The target is thioredoxin from bacteria, and the binder is a minibinder of 74 residues.

Target sequence: MAQDITDASFQAEVIESSEPVLVDFWAPWCGPCRAVSPVLEEIASEHQLRVVKVNVDENQQTAAQYGVLSLPTMILFKDGVEAAKVIGAYPKKKLVAQLALGG

Starting binder sequence: DMSDTAYRVFKDFVDYIRDNGIEFEDGDVVKVDVKISDDVTVHTTIYRRGGYILFDMIVIDGDDVFGTIYMWKQ

The two are predicted to dock like this:
Amino acid sequence: MAQDITDASFQAEVIESSEPVLVDFWAPWCGPCRAVSPVLEEIASEHQLRVVKVNVDENQQTAAQYGVLSLPTMILFKDGVEAAKVIGAYPKKKLVAQLALGG
Amino acid sequence: DMSDTAYRVFKDFVDYIRDNGIEFEDGDVVKVDVKISDDVTVHTTIYRRGGYILFDMIVIDGDDVFGTIYMWKQ
Repeated sequence: MAQDITDASFQAEVIESSEPVLVDFWAPWCGPCRAVSPVLEEIASEHQLRVVKVNVDENQQTAAQYGVLSLPTMILFKDGVEAAKVIGAYPKKKLVAQLALGG
Repeated sequence: DMSDTAYRVFKDFVDYIRDNGIEFEDGDVVKVDVKISDDVTVHTTIYRRGGYILFDMIVIDGDDVFGTIYMWKQ
């Protein structure tokens, strides 16, 4: 189960992480977000990738900082910088490809 | 790209709403289906929530399905 990250914890948990972190920007009312959540859990398990969630209703500063205009938005961070960004709920294979995890 | 398709359709809806002075109220729900090509269809549900107009979009491209929700402040 992916950890919930807040405006207060984003720096320590994502930016200062020594490991890659996939950030899932979501909201409770977002249907596509609910559809992609189990897919992200599969990807995390298969690729030993840390996945965390930022609820944009409760964490507006982080959402604004990364220009999140649509949901879901997934951003892969490596060494505190954006390595990949996926906007929207794609099928698993395309999501893996866009995050550059398979190769 | 399905994301680019969704964005173009979203922008067309926003332009239409602005150009025609359309106002959304709580409880209003509009559903629009747009066929882009033989293989590509966009299903959009437009409704109001929390100060935003939401565009819940599903793009169907052959067997592939893509979903996103745009949040627009009118």

Every structure and every effect described here comes from computation; no laboratory binding measurement stands behind any of it.

The first round makes two mutations together: glutamate in place of Arg18, in the binder's first helix, and proline in place of Phe66, in its fourth strand. The pair is predicted to be damaging, and the starting design stays the current lead. Arg18 has no steady contact with the target, whereas Phe66 lies against target residues Ile87, Gly88 and Tyr90. Neither new residue is placed with confidence. Proline fits poorly within most strands, which may be part of the trouble, but the two mutations are not separated.

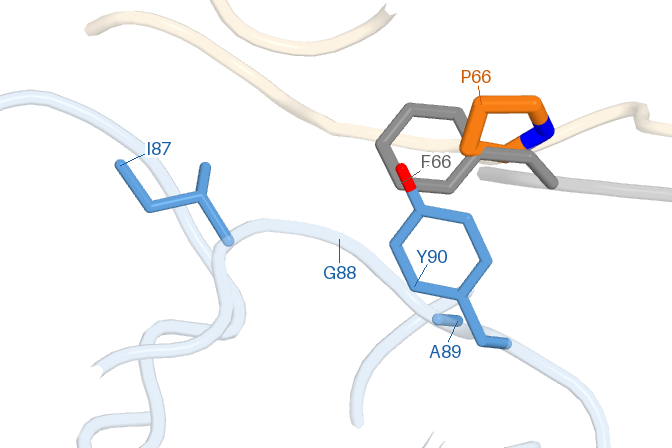
Proline in place of Phe66, with the old side chain in gray, the new one in orange and target residues Ile87, Gly88, Ala89 and Tyr90 in blue. The close-ups each come from a single predicted structure, whose polar contacts are dashed; the text counts only contacts that most of the models share.

The next round puts lysine in place of Arg49, in the second strand, and leucine in place of Val65, in the fourth. The calculation disfavors this pair, so the lead is unchanged. Arg49 rests on target Trp29 and forms a salt bridge with target Asp57; Lys49 keeps the first contact and loses the second. Leu65, like Val65, only grazes the target, and a hydrogen bond from binder Asp1 to target Tyr90 disappears. Losing the salt bridge is a plausible cause, though the shared change leaves it unproven.

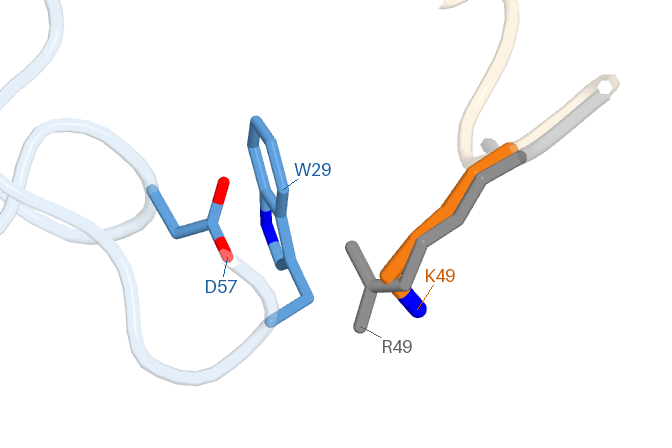
Lysine in place of Arg49, near target residues Trp29 and Asp57.

Now valine replaces Met2, at the start of the first helix, and phenylalanine replaces Asp64, in the fourth strand. Together they are predicted to be tolerated, with about the same result as the lead, and they are not carried forward. Val2 still sits against target Tyr90, as Met2 does. Asp64 gives up its salt bridge with target Lys94, while Phe64 gains nonpolar contact with Tyr90 and Pro91. The hydrogen bond from Asp1 to Tyr90 is lost as well. Perhaps the new contacts roughly offset the lost ones.

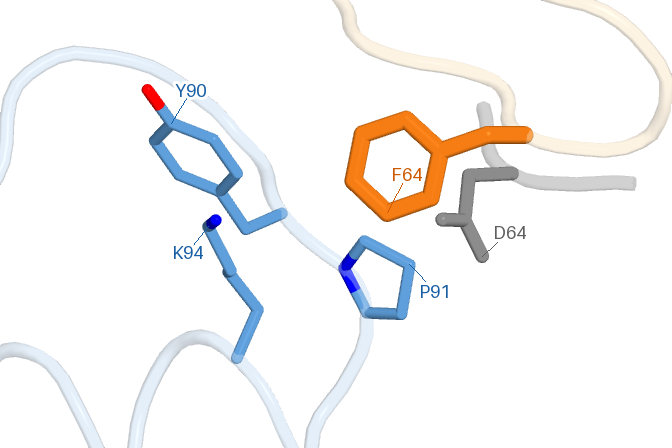
Phenylalanine in place of Asp64, near target residues Tyr90, Pro91 and Lys94.

A single mutation follows: alanine in place of Met71, in the fourth strand. The modelled interaction gets weaker, and the lead stands. Met71 reaches target Trp29, Leu69, Ser70 and Leu71, and its backbone pairs with that of Leu69. Ala71 has no confidently predicted position. Alanine's side chain is probably too small to fill the space that methionine occupies.

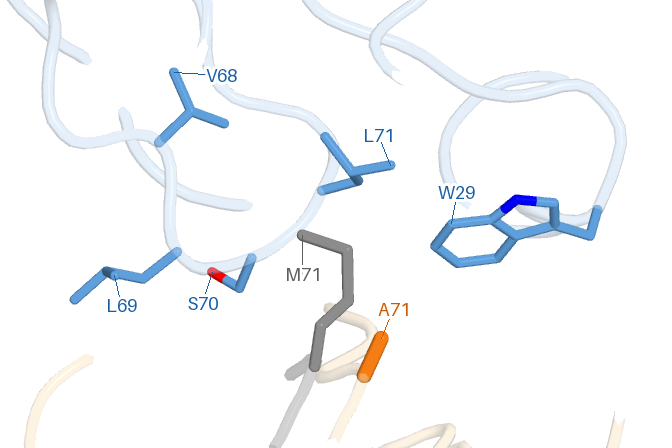
Alanine in place of Met71, near target residues Trp29, Val68, Leu69, Ser70 and Leu71.

The round after this puts lysine in place of Leu54, in the third strand. It is predicted to destabilize the complex by a large margin, and is dropped. Leu54 makes nonpolar contact with target Trp29, but Lys54 cannot be placed reliably. A likely reason is that a charged side chain is a poor replacement for a greasy one at this spot.

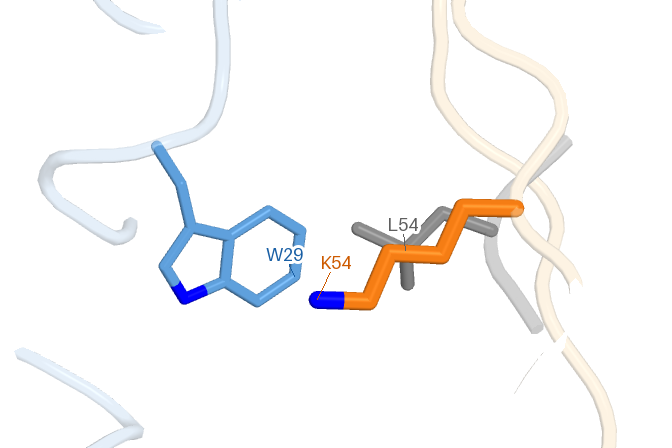
Lysine in place of Leu54, near target residue Trp29.

Arg49 changes again, this time alone, with glutamine in its place. This is predicted to diminish binding, so arginine stays. Gln49 still touches target Trp29, but without a positive charge it cannot keep the salt bridge with target Asp57. The hydrogen bond from Asp1 to Tyr90 also goes. The lost charge pairing is a reasonable explanation here.

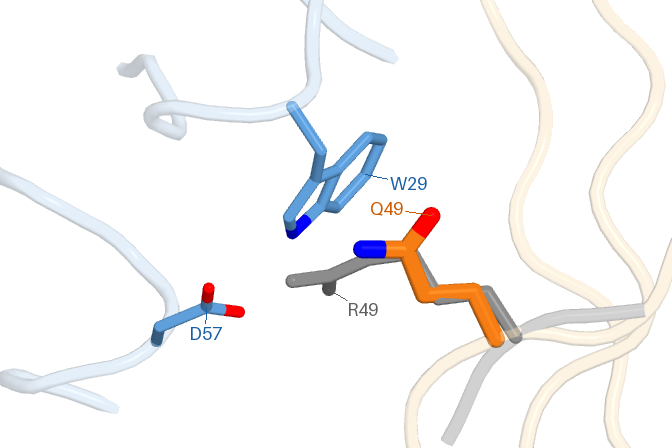
Glutamine in place of Arg49, near target residues Trp29 and Asp57.

Next comes threonine in place of Ile69, in the fourth strand. The calculation comes out against it, and the lead does not move. Ile69 covers target Trp29, Cys30 and Pro32, and its backbone bonds to that of Leu71. Thr69 keeps the backbone bond but touches only Trp29. Neighboring Met71 also loses its backbone bond to Leu69 and its contact with Ser70. Threonine is more polar than isoleucine, which probably suits this nonpolar patch less well.

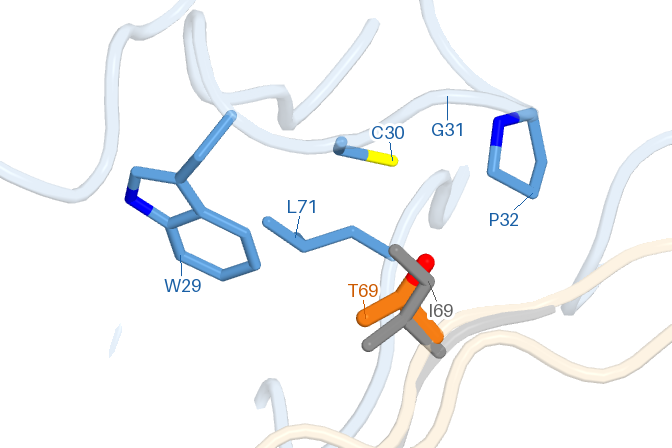
Threonine in place of Ile69, near target residues Trp29, Cys30, Gly31, Pro32 and Leu71.

Position 66 returns, now with methionine in place of Phe66. This mutation is predicted to boost binding by a large margin, and it becomes part of the current lead. Met66 keeps target Gly88 and Tyr90 but gives up Ile87. Elsewhere, Asp64 now also lies against Lys94 and Tyr70 gains Leu69, while the Asp1 hydrogen bond to Tyr90 and the Arg49 salt bridge with Asp57 are lost. A nonpolar side chain without an aromatic ring may fit better here, although the contact list alone does not account for so large a gain.

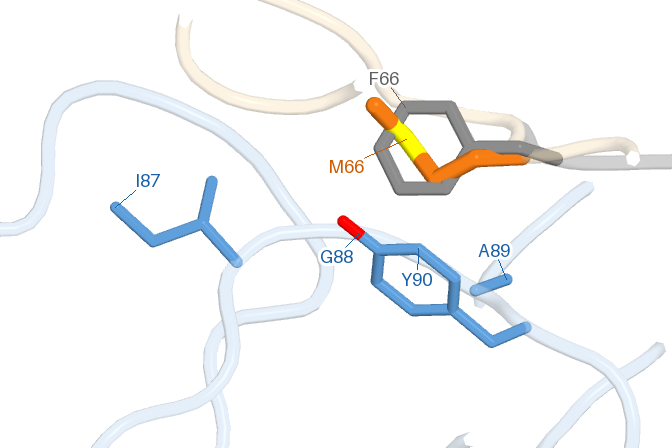
Methionine in place of Phe66, near target residues Ile87, Gly88, Ala89 and Tyr90.

On this new lead, phenylalanine takes the place of Leu54. The swap is predicted to make almost no difference, and leucine is kept. Phe54 still meets target Trp29, and Ile69 gains Leu71. Against that, Arg49 leaves Trp29, Asp64 no longer lies against Lys94, and Met71 loses its backbone bond to Leu69. Both side chains are nonpolar, which may be why the change is tolerated.

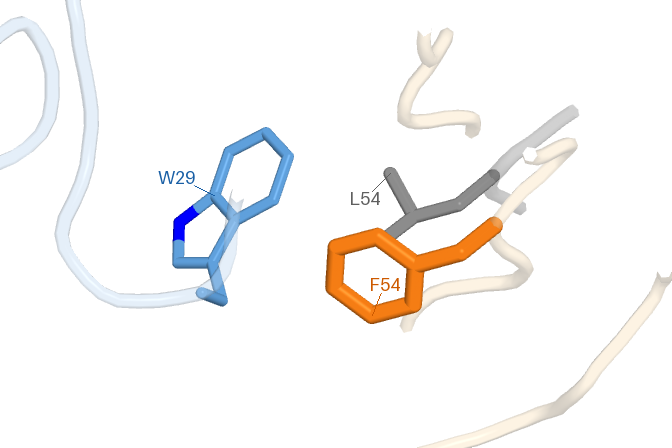
Phenylalanine in place of Leu54, near target residue Trp29.

The same position then receives methionine in place of Leu54. This one is predicted to be damaging, and leucine remains. Met54 keeps its contact with target Trp29, but Met71 loses its backbone bond to Leu69 and its contacts with Ser70 and Leu71. Methionine is nonpolar too, so polarity cannot be the reason; the weakening may come through the disturbed neighbor.

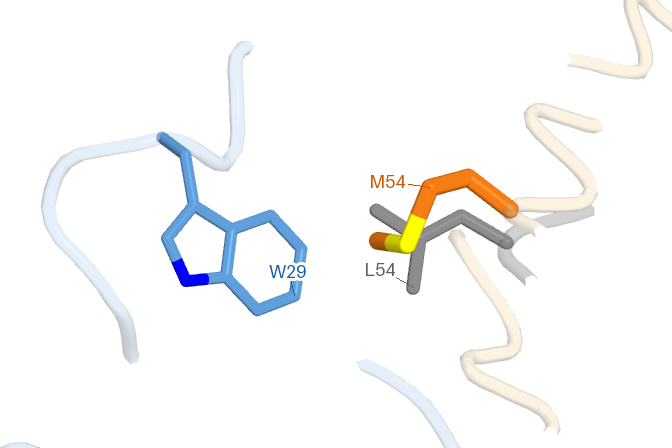
Methionine in place of Leu54, near target residue Trp29.

Methionine in place of Leu54 is tried once more, now joined by leucine in place of Met71. The modelled interaction is again weaker than the lead's, and neither mutation is kept. Met54 touches Trp29 as before, but Leu71 reaches only Trp29, without the contacts to target Leu69, Ser70 and Leu71 or the backbone bond that Met71 provides. Leucine does not recover methionine's reach in this pairing, though its own share of the loss is unknown.

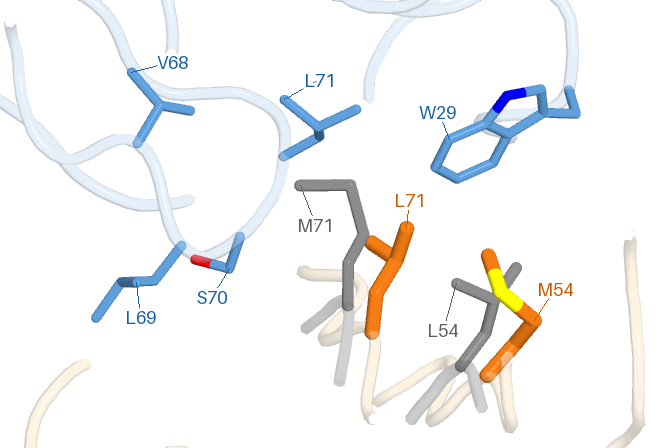
Leucine in place of Met71 with methionine in place of Leu54, near target residues Trp29, Val68, Leu69, Ser70 and Leu71.

Another pair follows: histidine in place of Arg49 and valine in place of Thr68, in the fourth strand. The calculation favors the combination, and both mutations join the current lead. His49 holds on to target Trp29; the salt bridge with Asp57 was already absent from this lead. Thr68 gives up side-chain hydrogen bonds to Ser70 and to the backbone of Leu71, while Val68 rests on Gly88. Nonpolar contact may make up for the lost hydrogen bonds, but the pair does not show which mutation helps.

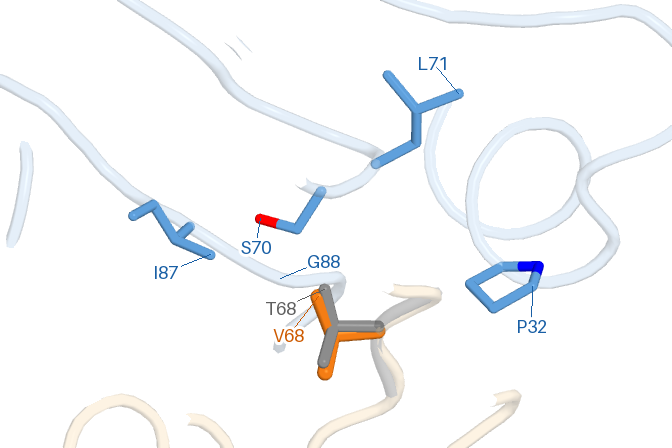
Valine in place of Thr68, near target residues Pro32, Ser70, Leu71, Ile87 and Gly88.

Attention goes back to position 66, with arginine in place of Met66. This is predicted to be severely damaging, and methionine stays. Arg66 still touches target Tyr90 but loses Gly88, and it brings a positive charge close to target Lys94. The salt bridge between Asp64 and Lys94 disappears, as does Tyr70's contact with Leu69. Repulsion between like charges is a sensible inference.

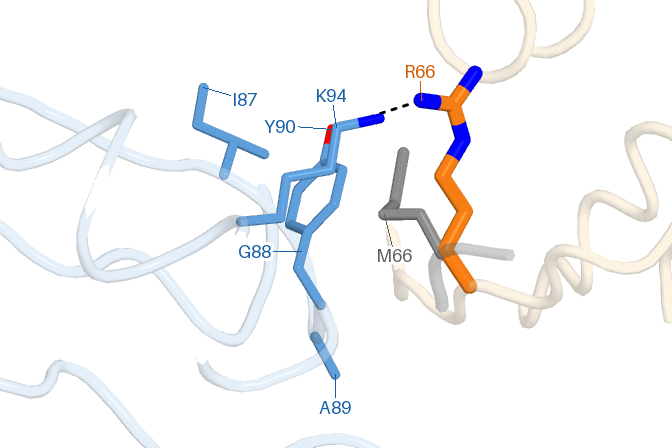
Arginine in place of Met66, near target residues Ile87, Gly88, Ala89, Tyr90 and Lys94.

Histidine in place of Met66 is the next mutation. It too is disfavored by the calculation, though less severely. His66 keeps Gly88 and Tyr90 and even adds a side-chain hydrogen bond to the backbone of target Ala89, while Tyr70 loses Leu69. The extra bond evidently does not compensate, perhaps because histidine is more polar than methionine.

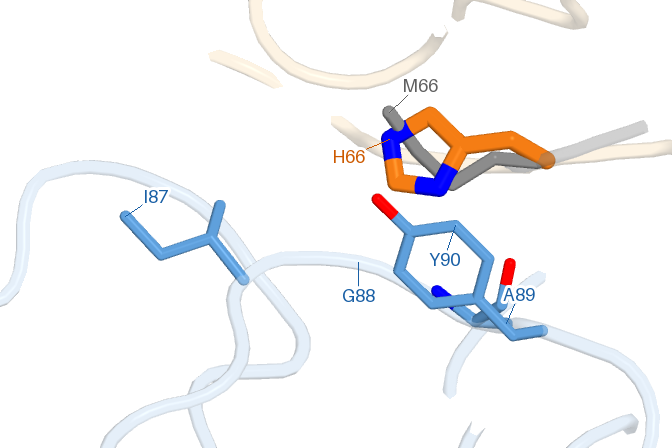
Histidine in place of Met66, near target residues Ile87, Gly88, Ala89 and Tyr90.

Position 66 is then given tryptophan in place of Met66. The complex is predicted to be strongly destabilized, so the lead is unchanged. Trp66 keeps Tyr90 but not Gly88, and Tyr70 again loses Leu69. A new hydrogen bond between His49 and target Trp29 does not rescue the design. Tryptophan's bulk may simply be too much for this site.

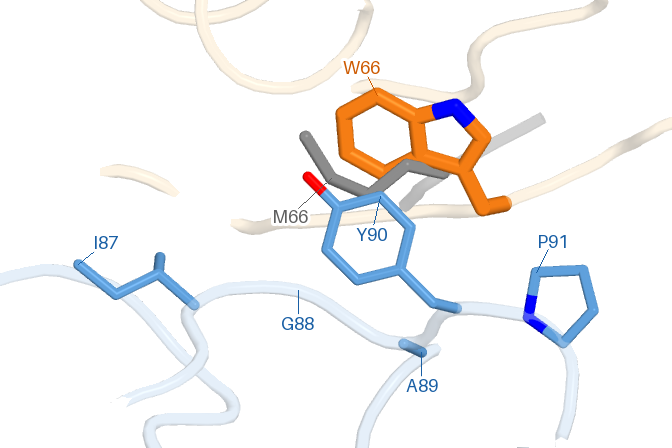
Tryptophan in place of Met66, near target residues Ile87, Gly88, Ala89, Tyr90 and Pro91.

One residue along the same strand, threonine replaces Gly67. The mutation is predicted to be advantageous, and it enters the current lead. Gly67 offers only a backbone bond to target Ala89. Thr67 keeps that bond and adds contact with Pro32, while Met66 lets go of Gly88. Glycine has no side chain to offer, so the added contact is a likely source of the gain.

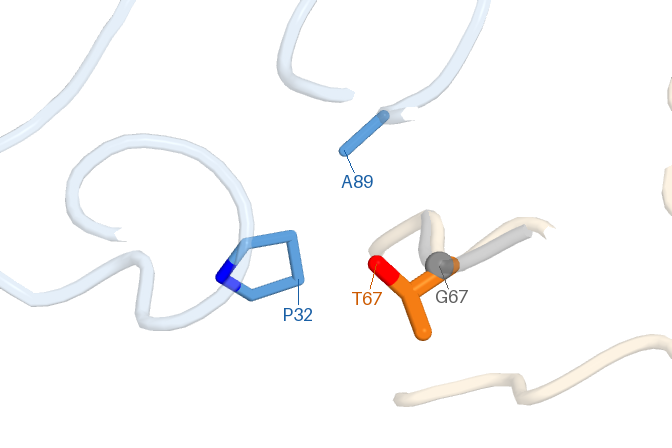
Threonine in place of Gly67, near target residues Pro32 and Ala89.

In the first helix, methionine now replaces Ser3. It is predicted to weaken the complex, and serine is retained. Ser3 only brushes target Ile87 and Tyr90, whereas Met3 settles firmly on Ile87. Tyr70 loses Leu69 at the same time. The contacts do not clearly explain the result, which shows that an added nonpolar contact is no guarantee of a better prediction.

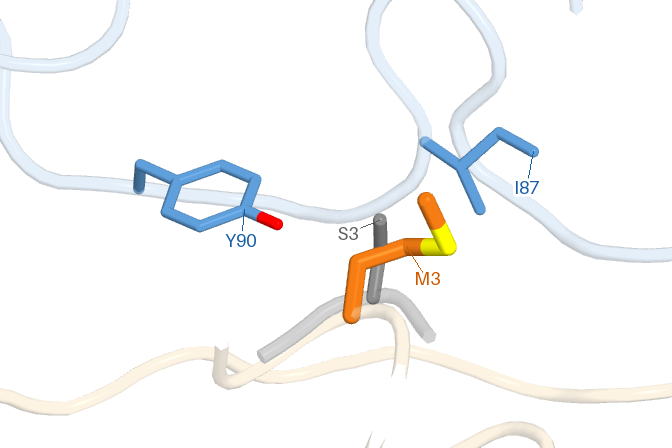
Methionine in place of Ser3, near target residues Ile87 and Tyr90.

The best design overall is therefore the lead set by threonine at position 67. It carries His49, Met66, Thr67 and Val68, and is predicted to bind far better than the starting design.

Best binder sequence: DMSDTAYRVFKDFVDYIRDNGIEFEDGDVVKVDVKISDDVTVHTTIYRHGGYILFDMIVIDGDDVMTVIYMWKQ

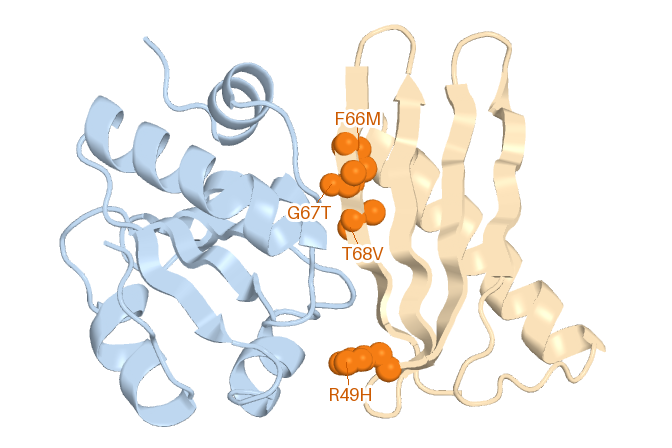
The whole complex, with the target in pale blue, the binder in pale orange and the side chains that differ from the start as orange spheres.

What the predictions favor for this target is a mostly nonpolar fourth strand, supported by a few neighbors. Position 66, facing Tyr90, does best with methionine: phenylalanine is weaker, histidine and tryptophan do not help, and a positive charge near Lys94 is best avoided. Position 69 wants a nonpolar side chain such as isoleucine over Trp29, Cys30 and Pro32. Position 71 wants methionine's length; alanine falls short, and leucine fails in a pair that leaves its own effect open. Position 67 gains from threonine, which reaches Pro32 while its backbone still bonds to Ala89.

Around Trp29, position 54 favors leucine, accepts phenylalanine and strongly disfavors lysine, while methionine's failure shows that being nonpolar is not enough. Histidine at 49 and valine at 68 succeed together, so their separate merits remain open. Asp64 pairs with Lys94, but that salt bridge may be replaceable, since phenylalanine there is tolerated alongside valine at position 2. At the edge, Ser3 is better left alone. The broader lesson is to judge a mutation by what it does to its neighbors as well as by the contacts it makes itself.